# Reading a nanobody interface on a PIG-L deacetylase

The starting design is a nanobody that sits against a PIG-L deacetylase family protein from Georgenia faecalis.

Target sequence: MRVLVLSPHPDDDVIGCGGTLRQLVLGGAQVDVVYVTSGENGGLGRPPEEIATTRETEARQAAEVMGYASVRFLRRPEGGLEPDTTLVPALIGLVRELRPALALLPHARDGHVDHVATHRAGVRAVAAAAGPWYSGVGGDPHAVPVVLGYEVWTPIEAPALVRDVTDAHETQVRALELHASQVADFAYEQFIAGLNSYRGALLGRGRMAEAFDVLQLPGGLDLGALVGG

Starting nanobody: EVQLVESGGGLVQPGGSLRLSCAASGFTFGNNAMSWVRQAPGKGLEWVSYISRTGTTINYADSVKGRFTISRDNSKNTLYLQMNSLRAEDTASYYCARYFPPISGYDVWGQGTLVTVSS

Computed backbone of the complex, before any changes:
């Protein structure tokens, strides 16, 4: 199974769905992560190029711990994703090239402007990639069967899916710690532990969970087969 | 209530020194990177210095490199700025600010402490 992850900045993949991604890798999935920006505008007093190089290196190191099949950097401008007219065509090409069965991207109302922009561009790209449109981009059409929205800064109010990730949480934290420049700025490990234990509380004592919006399901879903009858 | 309170400003002669303090309360101080930012009379905000949550990464604006030293004591919930070789151009209100990742910026600011460098 191929999984495509759209991550607005290096680390959002691990924060929002790292437990789920680790479980998918252990189950034999090929996870491809696409970083839309390199997070280059987050460091005061440092040139953006230096920050981008540091964060790309950290993301590659975290990818080794997670067992991702590949990482790619689109290097679109942090904070300027909405006016970037090249992002949706690039994502269409990646969807057609990678042909994922599952795409993960930030949910629609996550609390950072780049997360909202990535969600909007990703949803458009998935829809467009399924048809014969955008012939200049290349690649054969591909319909992504399942699309999920993950949470980073703004919890999903009524999540459609909650996954027990207890067995993958330790690896998720180790991968997060390899984003060392980001852990220096904020205690992300405490943040993840808080959110995942909140989501896991209804599953049992000591459980950790990740929550998702379901943005798309397969078009041929048989509701009669699902309800047993 | 999350608060940052600066102190230690005052009148100083050129070439002199001051040490600013920023007392933090209402949050886990060691969870966040911090900055000093200044505003000269009639001017905009100018970033001065940054320190990581553990103190291991530090950056300065070019205008203050070699003269100012940022530090923190997480056990005392306090951020510091040691200002040496002060110049008239350093006259400003100095603010401490908490870095807040969801906005890629600073969400909590102190009320500022005035530093006046004049003969």
């Amino acid at each position: 199974m191929r999984v495509l992850v759209l991550s607005p900045h290096p680390d959002d993949d691990v924060i929002g769905c790292g437990g789920t991604l680790r479980q998918l890798v252990l189950g034999g999935a090929q996870v491809d992560v696409v970083y839309v920006t390199s997070g280059e505008n987050g460091g005061l007093g440092r040139p953006p190029e230096e920050i981008a190089t540091t964060r790309e290196t950290e993301a590659r190191q975290a990818a080794e711990v997670m067992g991702y099949a590949s990482v790619r950097f689109l290097r679109r401008p942090e904070g300027g994703l909405e006016p970037d007219t090249t992002l949706v065509p690039a994502l269409i090409g990646l969807v057609r090239e990678l042909r994922p069965a599952l795409a993960l991207l930030p949910h629609a109302r996550d609390g950072h402007v780049d997360h909202v922009a990535t969600h909007r561009a990703g949803v458009r790209a998935v829809a467009a990639a399924a048809g014969p449109w955008y012939s200049g981009v290349g690649g054969d059409p591909h319909a992504v069967p399942v699309v999920l929205g993950y949470e980073v800064w703004t919890p999903i109010e009524a999540p459609a899916l909650v996954r027990d990730v207890t067995d993958a949480h330790e690896t998720q934290v180790r991968a997060l710690e390899l984003h060392a420049s980001q852990v220096a700025d904020f205690a992300y490990e405490q943040f993840i532990a808080g959110l995942n234990s909140y989501r896991g509380a209804l599953l049992g004592r000591g459980r950790m969970a990740e929550a998702f919006d379901v943005l798309q399901l397969p078009g041929g879903l048989d509701l009669g087969a699902l309800v047993g009858g | 209530e999350v608060q940052l309170v600066e102190s230690g400003g005052g009148l100083v002669q050129p070439g002199g020194s001051l040490r600013l303090s920023c007392a933090a309360s209402g949050f886990t101080f060691g969870n966040n990177a911090m900055s000093w930012v200044r505003q000269a009379p009639g001017k905009g905000l100018e970033w001065v210095s940054y320190i990581s949550r553990t103190g291991t990464t530090i950056n300065y604006a070019d205008s203050v490199k070699g003269r100012f030293t940022i530090s923190r004591d997480n056990s005392k919930n306090t951020l510091y700025l040691q200002m040496n070789s002060l110049r008239a151009e350093d006259t400003a209100s100095y603010y401490c600010a908490r870095y807040f990742p969801p906005i890629s910026g600073y969400d909590v600011w102190g009320q500022g402490t005035l530093v006046t460098v004049s003969s």

Positions are numbered sequentially along each chain, not by an antibody scheme. All structures and changes in binding described here are computed, and none is measured.

The nanobody's CDR1 and CDR2 meet the target stretch from V183 to Q190. CDR3 reaches target H112, W153, D185, F186 and Y188, while framework W47 and CDR3 Y106 rest on target L44. Each trial makes replacements in the baseline, the best design so far.

## 1. R53H

What happens when histidine takes the place of R53 in CDR2? The arginine hydrogen-bonds to the backbone of target V183 and A184, packs against A184, F186 and A187, and forms a salt bridge with E189.

R53H is predicted to stabilize the complex and enters the baseline. Histidine keeps all but the salt bridge. Binder N31 and N32 now touch target F186, though N31 loses a hydrogen bond to target Q190. A compact ring may let the neighboring loop settle more closely.

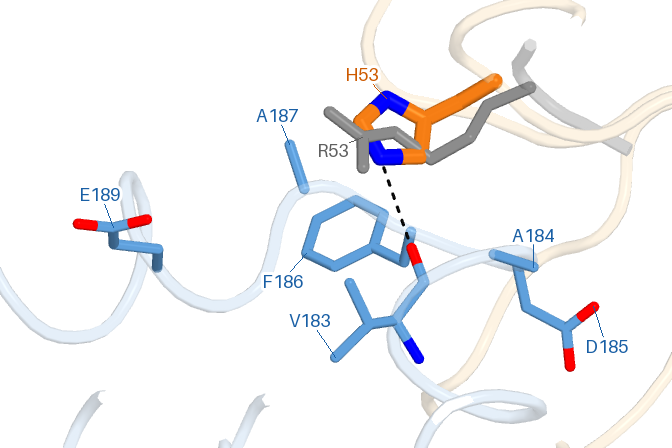
R53H beside target V183–A187 and E189, with the old side chain gray, the new one orange and target residues blue. Dashes in these pictures mark polar contacts in a single prediction; only those that persist from model to model count as bonds in the text.

## 2. N31W, A33R, H53V

How do larger CDR1 residues combine with valine at 53? Binder N31 and A33 make backbone hydrogen bonds with target A187 and D185, respectively, while H53 lies along target V183 to A187.

The set is predicted to destabilize the complex greatly, and no reliable pose emerges. Arginine may crowd the close approach at 33, but no replacement can be singled out.

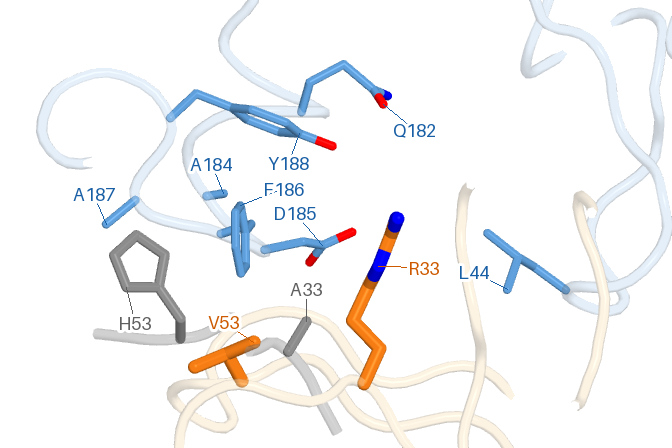
H53V and A33R near target L44, Q182 and A184–Y188.

## 3. N31F, N32F, T57E

What do two phenylalanines in CDR1 and a glutamate in CDR2 do? N31 packs against target F186 and A187, N32 touches F186, and T57 grazes target A184.

Together they are predicted to stabilize the complex, and all three carry forward. F31 keeps the backbone bond and extends its packing to target Q190, F32 lies against F186, and E57 stays peripheral. The rings plausibly cover this nonpolar patch better than asparagines do, though their share is not isolated.

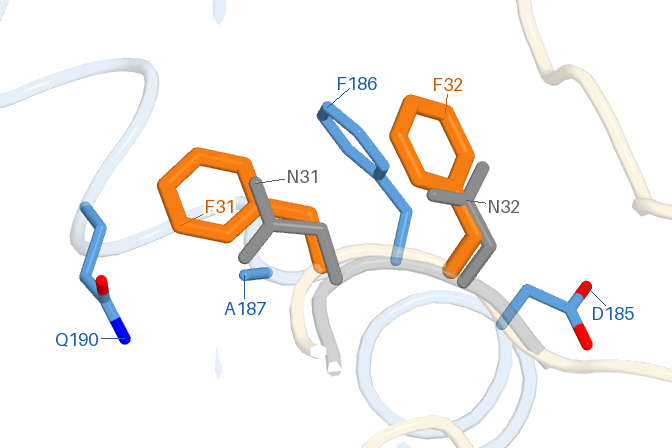
N31F and N32F beside target D185, F186, A187 and Q190.

## 4. F31M, Y50R, I103T

How does the complex respond to methionine, arginine and threonine across the three loops? F31 covers target F186, A187 and Q190. In this baseline, Y50 hydrogen-bonds to target D185 and the A184 backbone, while I103 skims target H112.

These replacements are predicted to destabilize the complex, so the baseline stands. M31 and T103 keep similar contacts. R50 forms a salt bridge with D185 but loses the A184 bond and approaches positively charged target R46. Binder P101 also leaves target Y188. The repulsion and lost contacts may outweigh the new charge pair.

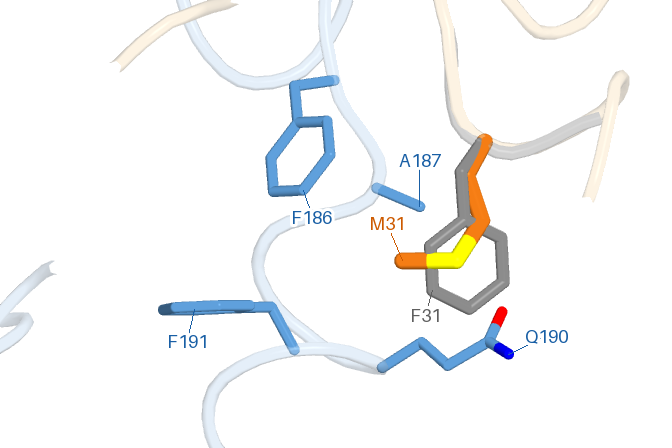
F31M with target F186, A187, Q190 and F191.

## 5. F100N, P102E, I103V

What follows from reworking the middle of CDR3? F100 has no lasting contact with the target, P102 packs against target W153, and I103 only brushes H112.

The combination is predicted to stabilize the complex and becomes the baseline. The new residues have the same partners as the old, and binder W47 loses contact with target G45, so contacts do not explain the gain.

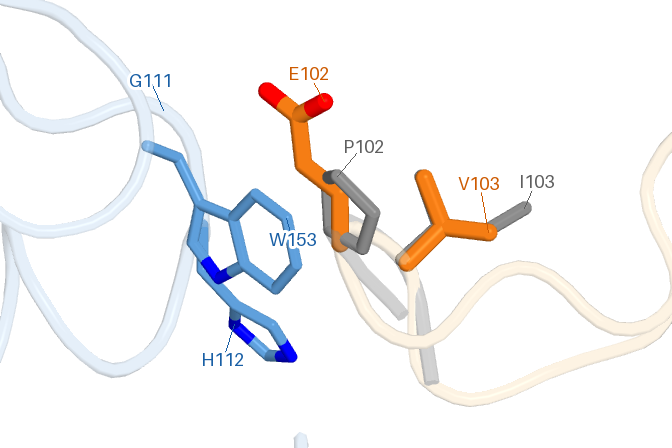
P102E and I103V near target G111, H112 and W153.

## 6. F31L, F32Y, G105L

Where do two leucines and a tyrosine leave the design? F31 and F32 both lie on target F186, with F31 also reaching A187 and Q190. G105 in CDR3 grazes target G42.

Predicted to destabilize the complex, this set is dropped. L31 no longer reaches Q190, while Y32 and L105 keep the old contacts. Reduced coverage at 31 is one possible cause.

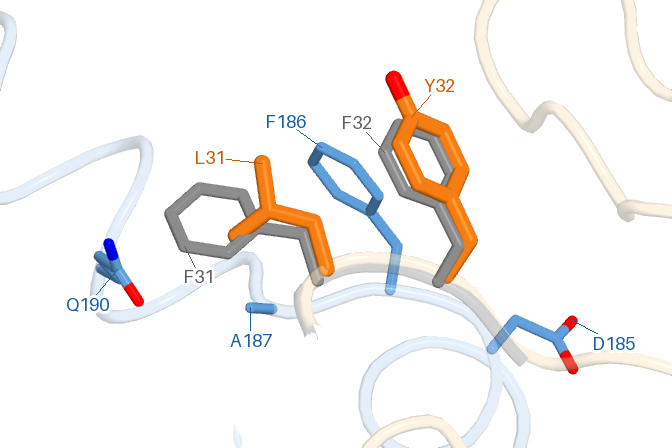
F31L and F32Y alongside target D185, F186, A187 and Q190.

## 7. Y50A

What happens when CDR2 position 50 shrinks to alanine? The tyrosine hydrogen-bonds to target D185 and the backbone of A184.

This single replacement is predicted to destabilize the complex sharply. Both bonds vanish, and A50 touches only target L44. Tyrosine probably suits the site because its rigid ring holds a hydroxyl near both partners without bringing a positive charge toward target R46.

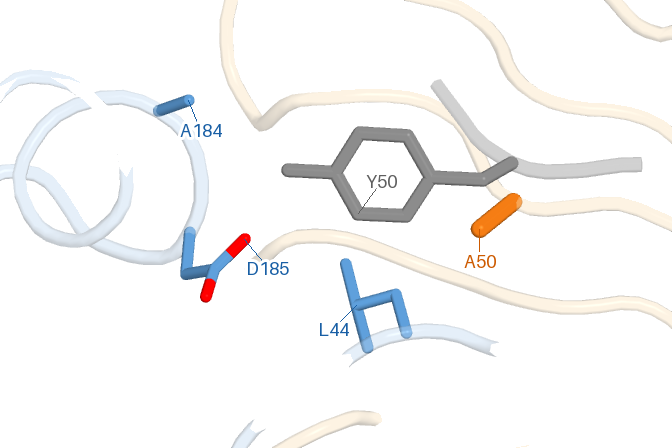
Y50A with target L44, A184 and D185.

## 8. H53R, E102P, S104G

How do two starting residues fare alongside glycine at 104? H53 lies along target V183 to A187, E102 packs against W153, and S104 in CDR3 now hydrogen-bonds to target E78 and H112.

A large predicted destabilization follows. R53 regains its salt bridge with E189 and P102 still touches W153, but G104 has no stable contact. Losing the serine hydroxyl likely costs something, although trial 1 suggests that the return to arginine does too.

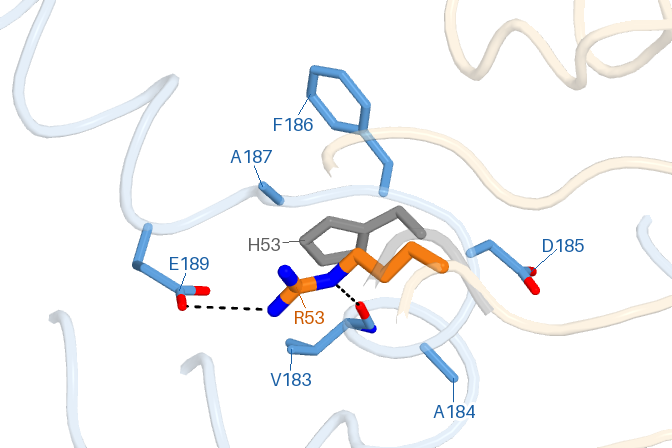
H53R next to target V183–A187 and E189.

## 9. Y50K, S52V, P101W

What is the effect of lysine and valine in CDR2 with tryptophan in CDR3? Y50 bonds to target A184 and D185, S52 rests on A184, and P101 sits among target W153, F186 and Y188.

The three are predicted to destabilize the complex severely, leaving no trustworthy pose. Tryptophan may be too large for proline's niche, but removing Y50 is already costly by itself.

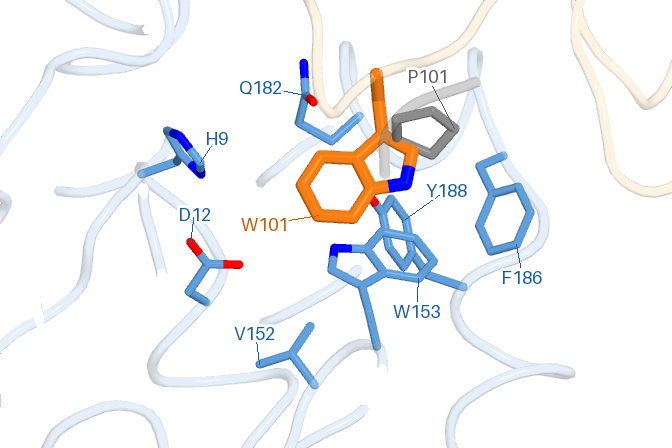
P101W, laid onto the baseline pose, among target H9, D12, V152, W153, Q182, F186 and Y188.

## 10. E102D

Does the length of the acidic side chain at 102 matter? E102 packs against target W153.

The shorter aspartate is predicted to destabilize the complex. It keeps the same charge and still touches W153, so the contacts give no clear reason. Glutamate's extra methylene may offer the ring more nonpolar surface.

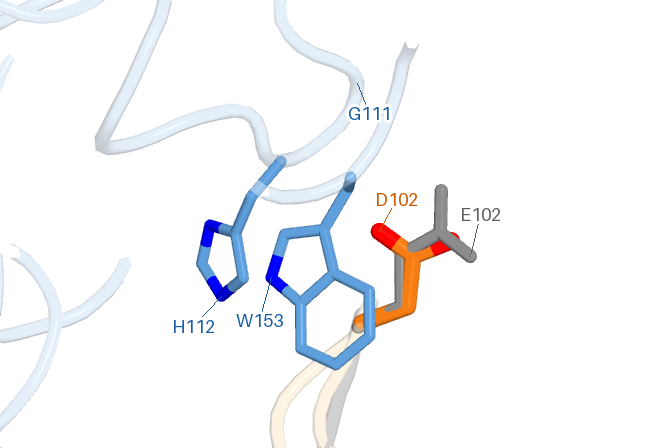
E102D near target G111, H112 and W153.

## 11. E57K, N100S, E102M

What happens when two negative charges go and position 100 becomes serine? E57 grazes target A184, N100 makes no steady contact, and E102 lies on target W153.

Predicted stability is essentially unchanged, and the baseline is kept. The contacts are alike too, with M102 packing against W153. Unless opposing effects cancel, charge matters little at 57, and a long side chain may count for more than acidity at 102.

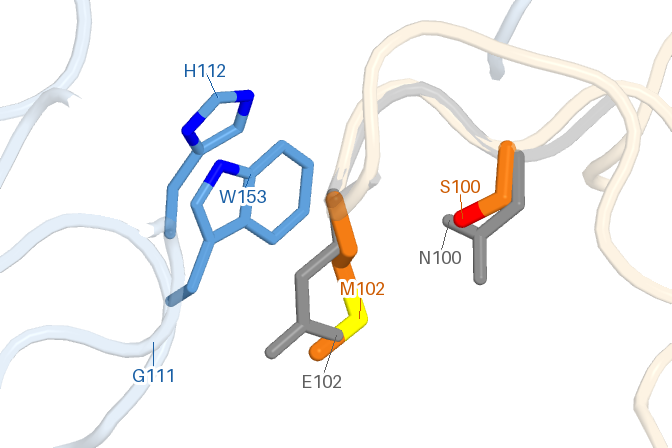
E102M and N100S with target G111, H112 and W153.

## 12. F31K, G105L, Y106A

How does lysine in CDR1 work with leucine and alanine in CDR3? F31 covers target F186, A187 and Q190, G105 skims target G42, and Y106 packs against target L44.

This variant is predicted to destabilize the complex heavily, and its placement is uncertain. Losing aromatic packing at separate parts of the interface could account for that, though the individual costs are unknown.

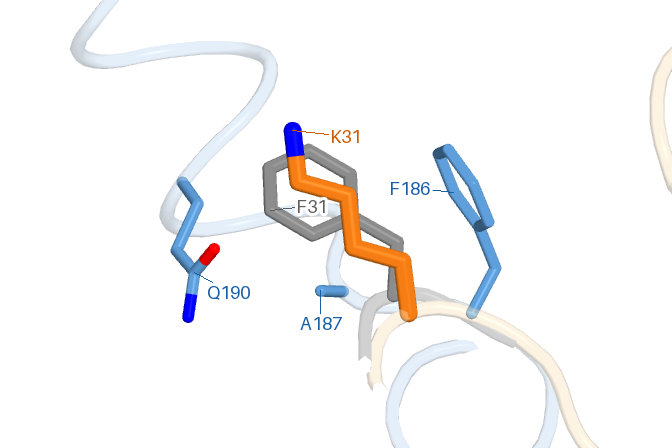
F31K beside target F186, A187 and Q190.

## 13. F32K, A33K, H53W

What do two CDR1 lysines and a CDR2 tryptophan bring? F32 touches target F186, A33 pairs with the D185 backbone, and H53 bonds to the backbone of V183 and A184.

They are predicted to destabilize the complex greatly, with no dependable pose. As in trial 2, a long cation at 33 may lack room despite the nearby acid, but both trials also alter position 53 and another CDR1 residue.

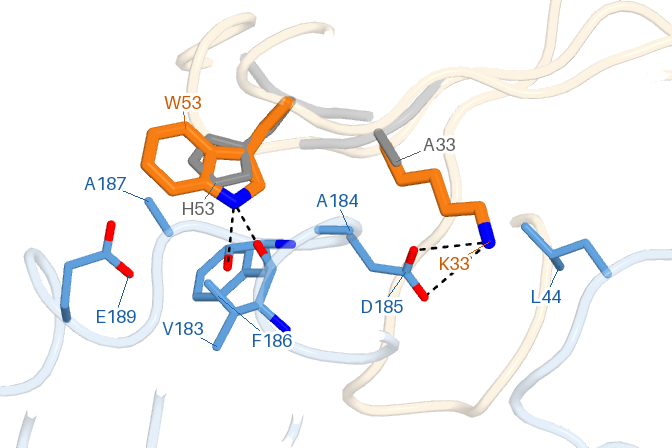
H53W and A33K near target L44, V183–A187 and E189.

## 14. F32Y, P101V, G105S

How do three modest changes in size add up? F32 packs against target F186, P101 meets target W153, F186 and Y188, and G105 brushes G42.

The group is predicted to destabilize the complex strongly. Y32 keeps its contact and V101 even adds target D185, but S105 has no steady partner and binder S104 loses its bond to target H112. Replacing proline and glycine may reshape CDR3.

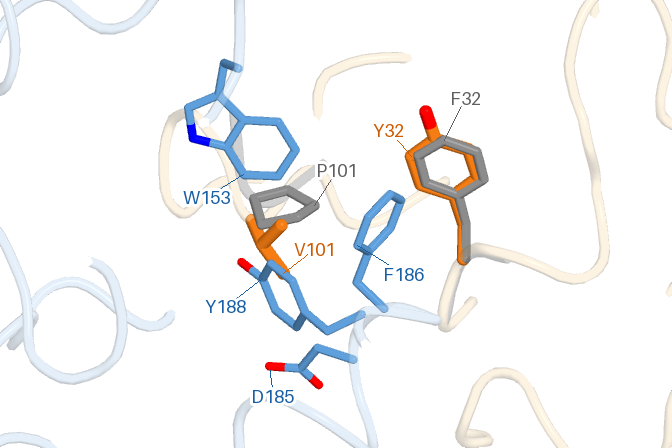
P101V and F32Y with target W153, D185, F186 and Y188.

## 15. Y99D

What does aspartate do at the base of CDR3? Y99 packs against target D185.

On its own, Y99D is predicted to destabilize the complex by a wide margin. The packing gives way to two negative charges close together, which probably repel.

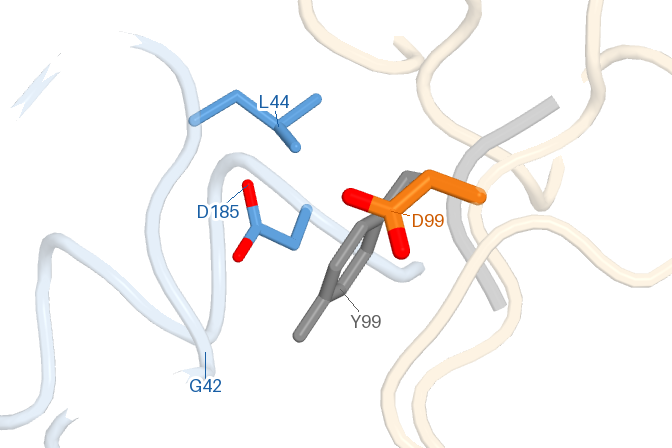
Y99D near target G42, L44 and D185.

## The resulting design

The best design is the baseline from trial 5, carrying N31F, N32F, R53H, T57E, F100N, P102E and I103V. Its complex is predicted to be far more stable than the starting one, and the interface is modelled with confidence.

Final nanobody: EVQLVESGGGLVQPGGSLRLSCAASGFTFGFFAMSWVRQAPGKGLEWVSYISHTGTEINYADSVKGRFTISRDNSKNTLYLQMNSLRAEDTASYYCARYNPEVSGYDVWGQGTLVTVSS

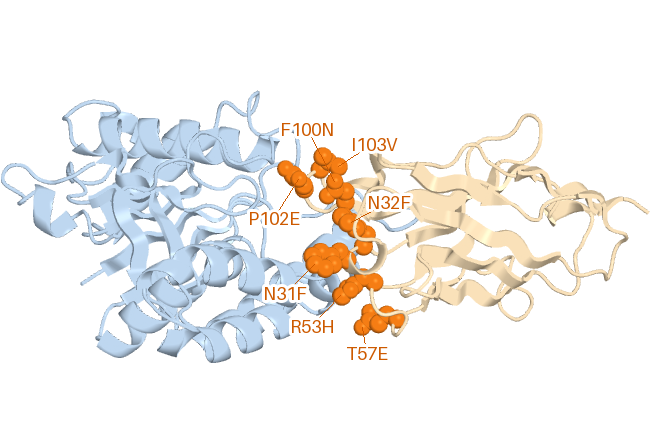
The whole final complex, with the target pale blue, the binder pale orange and side chains that differ from the start as orange spheres.

## What this target wants

The predictions favor a close fit along target V183 to Q190. Single replacements give the clearest guidance: tyrosine at binder 50 to bond with target A184 and D185, tyrosine at 99 against D185, histidine over arginine at 53, and glutamate over aspartate at 102 beside target W153.

Grouped replacements suggest phenylalanines at binder 31 and 32 over target F186, a small residue at 33, and proline at 101 among the target's aromatic rings. They also favor keeping S104 for target E78 and H112, and Y106 for target L44. Binder positions 57 and 100 appear more permissive.

The predictions discourage an acid at 99, removal of Y50, and probably long side chains at 33. An available salt bridge is not enough to justify a replacement, since arginine forms one at both 50 and 53 in designs predicted to be less stable.